Antibody Fv variants against an acyl carrier protein

A helical methionine, surrounded by heavy-chain side chains, marked the centre of this site on an acyl carrier protein from Pseudonocardiaceae. All structures and binding effects described here were computed, not measured.

Target: MGQGGTPGRDDIVAILAGLDGRSADDVPERIESMELAWLVHQVEQRYGVRVELDEDQYGRMTTVSGAADVLREAIGTT

Starting Fv: VH: QVQLVQSGAEVKKPGASVKVSCKASGYTFTLYPIHWVRQAPGQGLEWMGYILPEDGDAKYNEKFKGKATMTSDTSASTAYMELSSLRSDDTAVYYCARMSLSSYGLDYWGQGTTVTVSS VL: DIVMTQSPSTLSASVGDRVTITCKASQSIDSYLAWYQQKPGKAPKLLISDTDRLESGVPSRFSGSGSGTEFTLTISSLQPDDFATYFCQQLSSSQSTFGQGTKLEIK

Folding the sequences together gives this model.
């Protein structure tokens, strides 16, 4: 589970699993661009924030661990 | 400025195939899905699917599986859609559109490619 | 597939009118709905994402509302530039669908 203000790894996996209704165990480490769009949207909705990212930051979010780092940095600095 | 520029109009006979191109500029091509949408004359918009330019994986509307093939060339920042075994009811304008990562909608559209299939 | 049904199919209105276009989903799509404007011979233009999020550069007379299965697009005071066809799109899954469209005509 992630912290109460930012998504952790398990939160991100759960969100990605929800796109097509798959098991969390079936979510790979690699994040595809449609999954990335879904993830950013879901984080904004669930955490009540706007996530303003540049393309370098999006590029770092091509893995679950990278996404966790970028989102913690982007949300946690408020 | 984000821009999607599509190939020109095509006139084809039934049974032929056509390949429509969609050249992207003004952004990092491999970060954003490209959706394809068609519009038959006088009709509404019909979602055909999307391609993930970073690896070439595609998701198709079931209606178009076996009809449409979506590909991309990352070195040319270009997405393609090929339609096979054309029929007269494939006559339509075909659009490519970019999926926004921030608004979760199709924020930029190509100008459309008219494909006319006539005997 | 999730069926999106728009009403009315055609709407006649005058400049200055308040108009409302409705989009109904065959099952819940939470808030994952976008609205597009299309003028003859042009590509669609994104107006609203996520039910009520106005896209940059879209006039504030446009607004969206709804949730679950029923959604509306409202134009508070119709302008000449607003006569067009409007489409809703659901984005709640990897299989997307559009409504059949609503043509807004001057009369």

Numbering runs sequentially along each chain, not by an antibody scheme. At the start, target Met34 lay against heavy-chain Pro33, His35, Tyr50, Leu52, Met99 and Tyr104. Heavy-chain CDR-H1 reached target Glu55 and Tyr58, while the light chain met target Trp38, His41 and Gln45. Each round began from the best design so far and was compared with it.

Round 1. Heavy-chain L31D+E54G ranked far lower than the start. Heavy-chain Leu31 had rested on target Glu55 and Tyr58, and heavy-chain Glu54 had hydrogen-bonded to the side chain and backbone of target Ser33. The variant could not be placed reliably. A carboxylate beside target Glu55 and the loss of those bonds were both plausible costs.

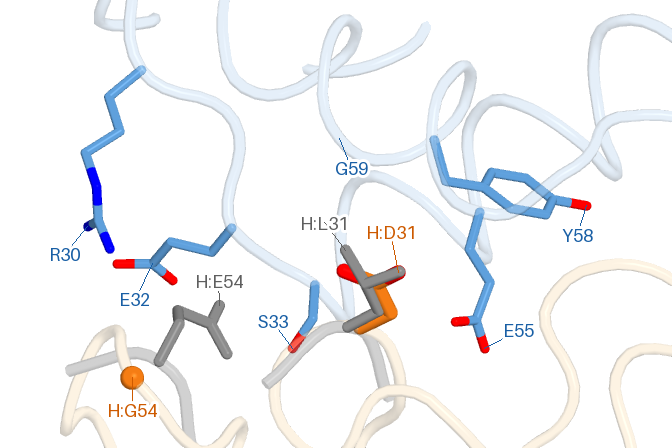
Heavy-chain L31D+E54G laid onto the earlier pose near target Ser33, Glu55 and Tyr58, with old side chains gray, new ones orange and target residues blue. Here and below, any dashes link polar atoms that lie close in one sampled model; a bond that most other predictions lack is treated as absent in the text.

Round 2. With heavy-chain P33L, predicted affinity was much lower. This CDR-H1 proline had sat against target Ser33 and Met34, and leucine gave no dependable model. The compact ring probably occupied a space too tight for a longer, branched side chain.

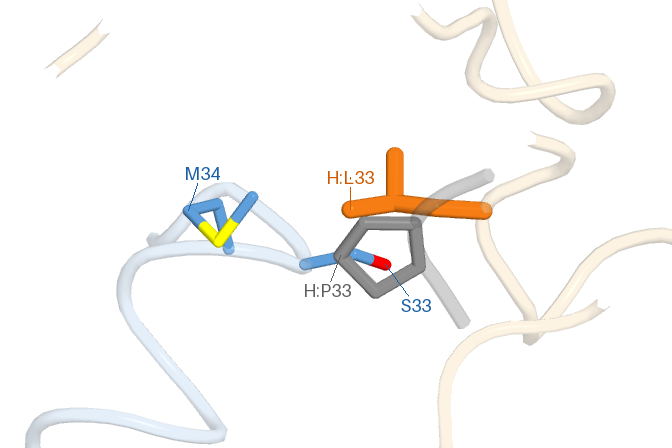
Heavy-chain P33L beside target Ser33 and Met34.

Round 3. Heavy-chain L101V + light-chain S94Y scored about level with the start and was not kept. In CDR-H3, the shorter valine retained target Tyr58 but no longer reached Leu36 or Ala37. In CDR-L3, tyrosine traded a hydrogen bond with target Asp20 for packing against Leu19. The effects may have cancelled, or both been small.

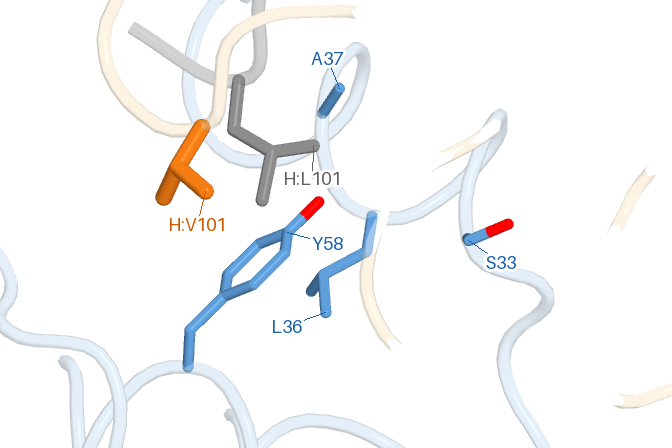
Heavy-chain L101V with target Leu36, Ala37 and Tyr58.

Round 4. The calculation favored light-chain Y32H+S93F, which became the best design so far. The CDR-L3 serine had only grazed target Leu19, whereas phenylalanine covered both Leu19 and Met34. In CDR-L1, histidine stayed against target His41 but gave up the tyrosine's contacts with Trp38 and Gln42. Added hydrophobic burial could explain the gain, although neither mutation was tested alone.

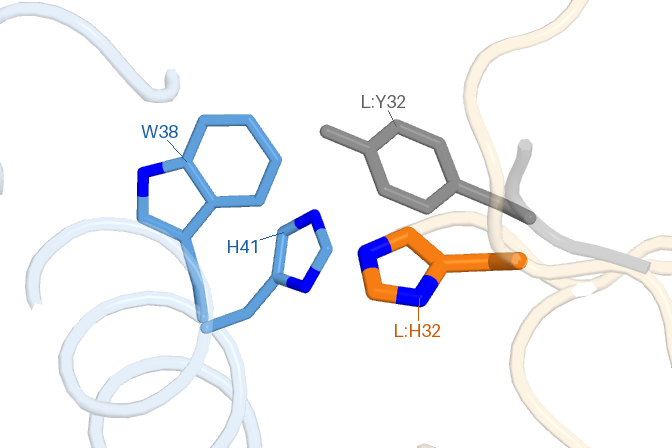
Light-chain Y32H near target Trp38 and His41, with the old binder laid onto the new pose.

Round 5. Light-chain S31N ranked higher and was carried forward. Serine at this CDR-L1 position had scarcely reached target His41. The longer amide hydrogen-bonded to target Gln45, probably giving the loop another hold on the helix.

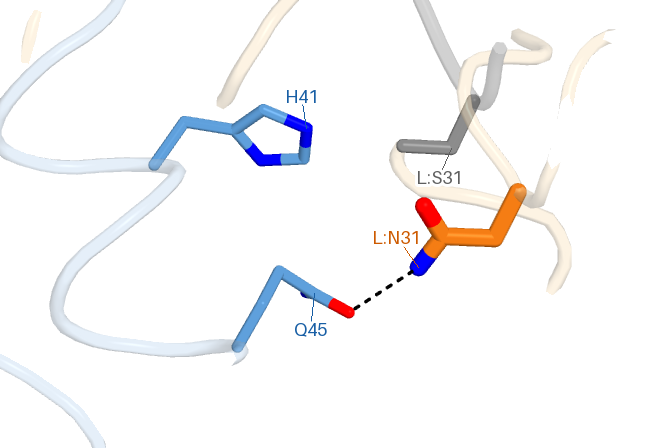
Light-chain S31N with target His41 and Gln45.

Round 6. Heavy-chain D55E left predicted affinity essentially unchanged and was set aside. Either acid in CDR-H2 formed a salt bridge with target Arg30. Glutamate added packing against target Glu32, perhaps offset by neighbouring heavy-chain Glu54 losing its bonds to target Ser33.

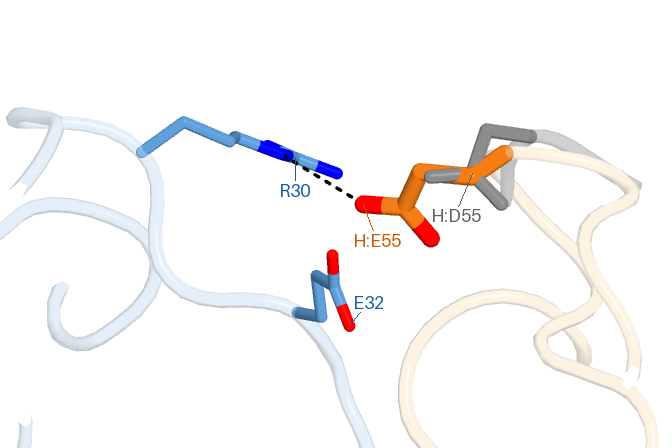
Heavy-chain D55E near target Arg30 and Glu32.

Round 7. Heavy-chain L31Y+P33A scored far below the best design so far. Tyrosine kept the leucine's partners, adding target Gly59 and a backbone hydrogen bond to Tyr58. Alanine still touched target Met34, but both it and heavy-chain Glu54 lost target Ser33. That loss may have outweighed the new contacts.

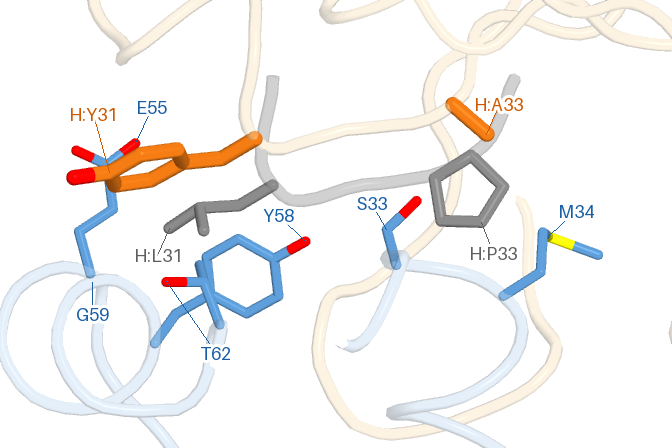
Heavy-chain L31Y+P33A with target Ser33, Met34, Glu55 and Tyr58.

Round 8. Heavy-chain P33L+Y104N was strongly disfavored, and its binding geometry was uncertain. The CDR-H3 tyrosine had spanned target Met34, Ala37, Trp38 and His41, a surface that asparagine would struggle to cover. Since P33L had been very costly alone, the asparagine's share could not be judged.

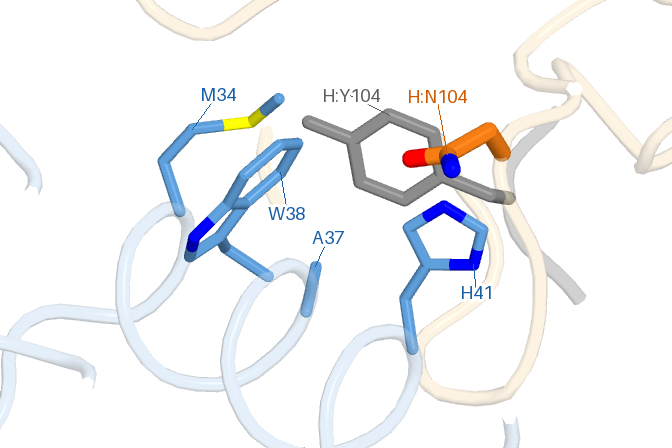
Heavy-chain Y104N laid onto the earlier pose beside target Met34, Ala37, Trp38 and His41.

Round 9. Predicted affinity was lower with light-chain F93R. Like phenylalanine, arginine lay along target Leu19, Met34 and Glu35, and it added salt bridges to Asp20 and Glu32. These may not have repaid the cost of desolvating the charges. Heavy-chain Leu31 and Leu52 also lost their packing against target Tyr58 and Met34, respectively.

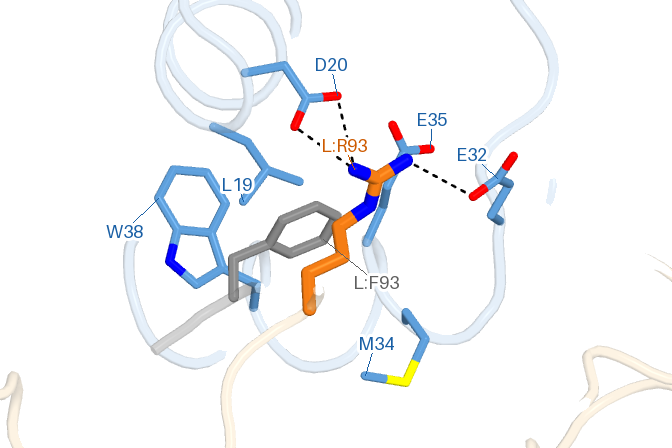
Light-chain F93R among target Leu19, Asp20, Glu32 and Met34.

Round 10. Heavy-chain Y32K+Y104W ranked much lower. In CDR-H1, lysine forfeited the tyrosine's hydrogen bond to target Glu55 and only brushed Glu52. Tryptophan kept target Ala37, Trp38 and His41 but lost Met34. The Fv shifted, and heavy-chain Thr28 lost its hydrogen bonds to target Glu55. Either mutation could have caused the movement.

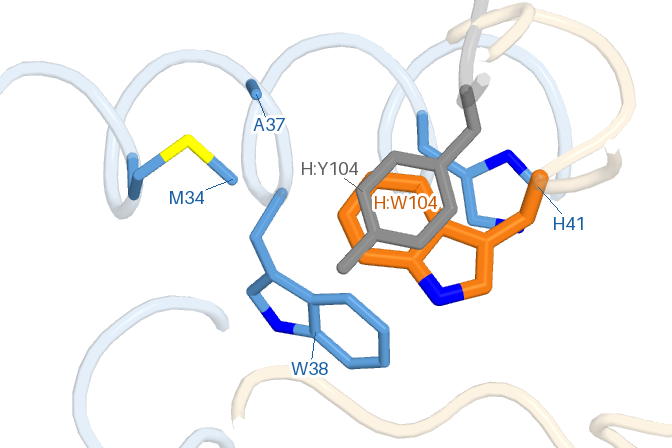
Heavy-chain Y104W with target Met34, Ala37, Trp38 and His41.

Round 11. The calculation heavily disfavored heavy-chain P33G. No trustworthy complex emerged, but glycine would remove the ring facing target Ser33 and Met34 and loosen the backbone. With larger and smaller replacements both faring badly, proline's particular shape and rigidity seemed to matter.

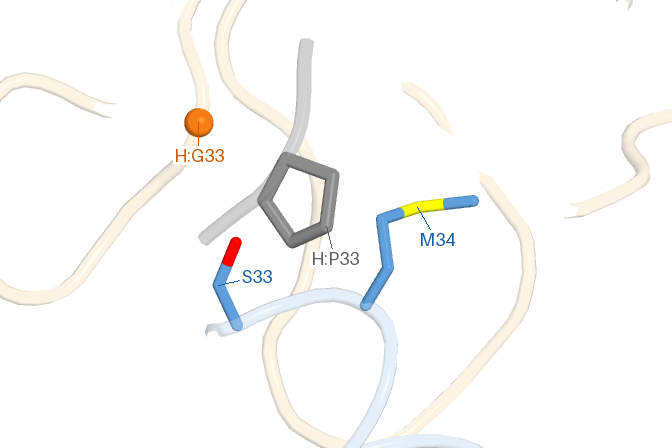
Heavy-chain P33G beside target Ser33 and Met34.

Round 12. Light-chain R53N+F93R gave far lower predicted affinity. In CDR-L2, arginine had formed a salt bridge with target Glu44 and leaned on Arg50, while asparagine found no stable partner. Light-chain Arg93 again paired with target Asp20 and Glu32, but lost Met34 and approached the like-charged Arg22. The drop exceeded that for F93R alone, suggesting an added cost from R53N.

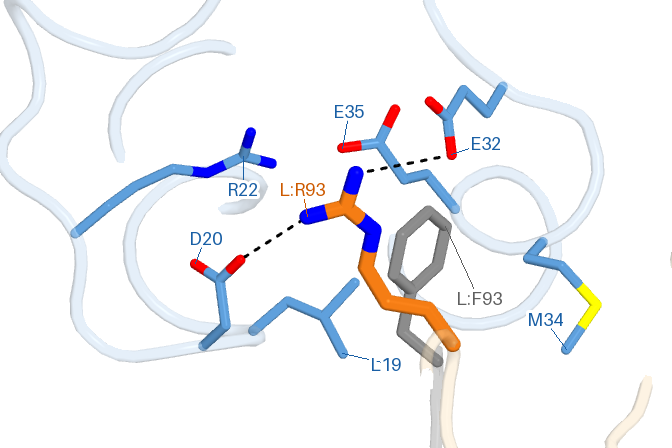
Light-chain F93R near target Asp20, Arg22, Glu32 and Met34, with the old binder laid onto the new pose.

Round 13. Heavy-chain L31I + light-chain N31D scored far below the best design so far. Isoleucine, which branches closer to the backbone, kept target Glu55 but lost Tyr58. Aspartate hydrogen-bonded to target His41 instead of Gln45. Heavy-chain Glu54 also lost its bonds to target Ser33, so no single cause stood out.

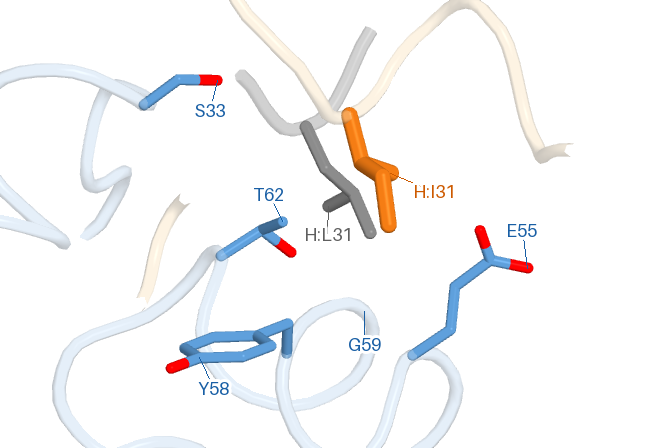
Heavy-chain L31I with target Glu55 and Tyr58.

Round 14. Predicted affinity was higher with heavy-chain D57N+Y104M, and both mutations were kept. The CDR-H2 aspartate had sat close to target Glu32, and asparagine replaced that likely repulsion with a hydrogen bond. Flexible methionine held target Ala37, Trp38 and His41 but released Met34, which light-chain Leu91 now touched. Charge relief was a plausible explanation, though the two contributions were not separated.

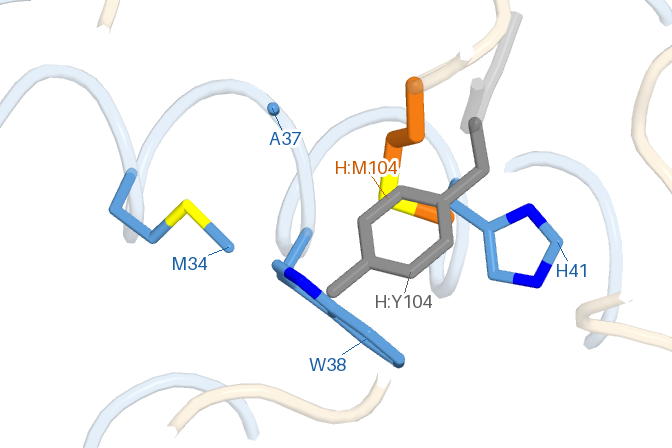
Heavy-chain Y104M with target Met34, Ala37, Trp38 and His41.

Round 15. Heavy-chain Y50I+L101F ranked far lower. The CDR-H2 isoleucine still met target Met34, and the CDR-H3 phenylalanine still met target Ala37 and Tyr58. Light-chain Leu91 and Arg53 lost their packing against target Met34 and Arg50, respectively, but the contacts hardly explained so large a drop.

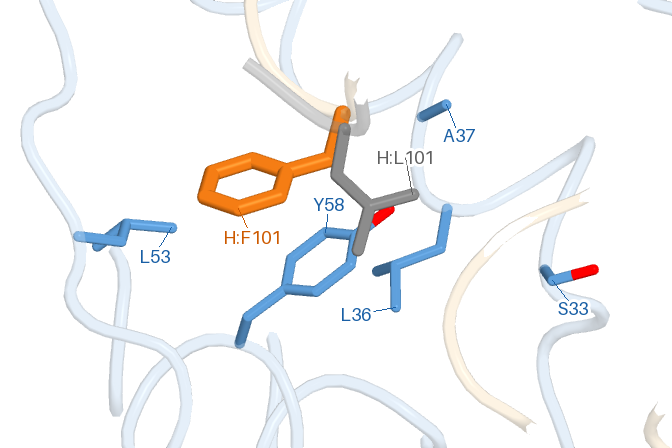
Heavy-chain L101F near target Leu36, Ala37 and Tyr58.

The best design overall came from round 14 and ranked far higher than the start, with a confidently predicted interface. It carried heavy-chain D57N+Y104M and light-chain S31N+Y32H+S93F.

Final Fv: VH: QVQLVQSGAEVKKPGASVKVSCKASGYTFTLYPIHWVRQAPGQGLEWMGYILPEDGNAKYNEKFKGKATMTSDTSASTAYMELSSLRSDDTAVYYCARMSLSSMGLDYWGQGTTVTVSS VL: DIVMTQSPSTLSASVGDRVTITCKASQSIDNHLAWYQQKPGKAPKLLISDTDRLESGVPSRFSGSGSGTEFTLTISSLQPDDFATYFCQQLSFSQSTFGQGTKLEIK

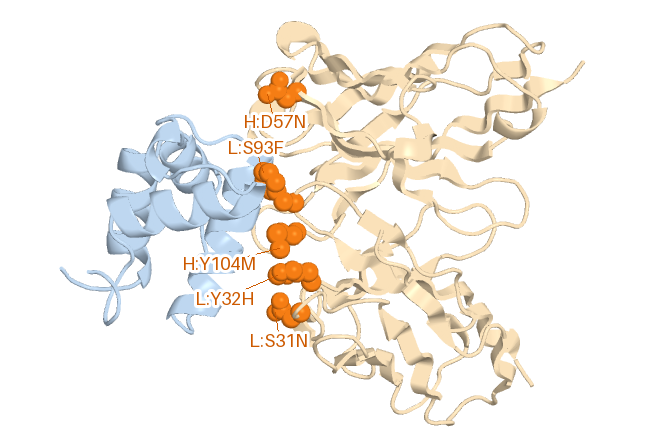
The final complex, with the target pale blue, the binder pale orange and side chains that differ from the start as orange spheres.

The predictions favored a hydrophobic enclosure for target Met34, built from heavy-chain Pro33, Tyr50, Leu52 and Met99 with light-chain Leu91 and Phe93. Beside it, they favored heavy-chain Leu31 and Leu101 against target Tyr58, and heavy-chain Met104 and light-chain His32 over target Trp38 and His41.

Around that core, the preferred side chains were hydrogen-bond partners: heavy-chain Glu54 for target Ser33, heavy-chain Thr28 and Tyr32 for target Glu55, and neutral heavy-chain Asn57 for target Glu32. Light-chain Asn31 was also favored, although its bond to target Gln45 was absent from the final model.

The calculation argued most directly against replacing heavy-chain Pro33 or trading light-chain Phe93 for arginine, despite the extra salt bridges. Evidence against disturbing heavy-chain Leu31 or light-chain Arg53 was less direct, because it came only from paired mutations.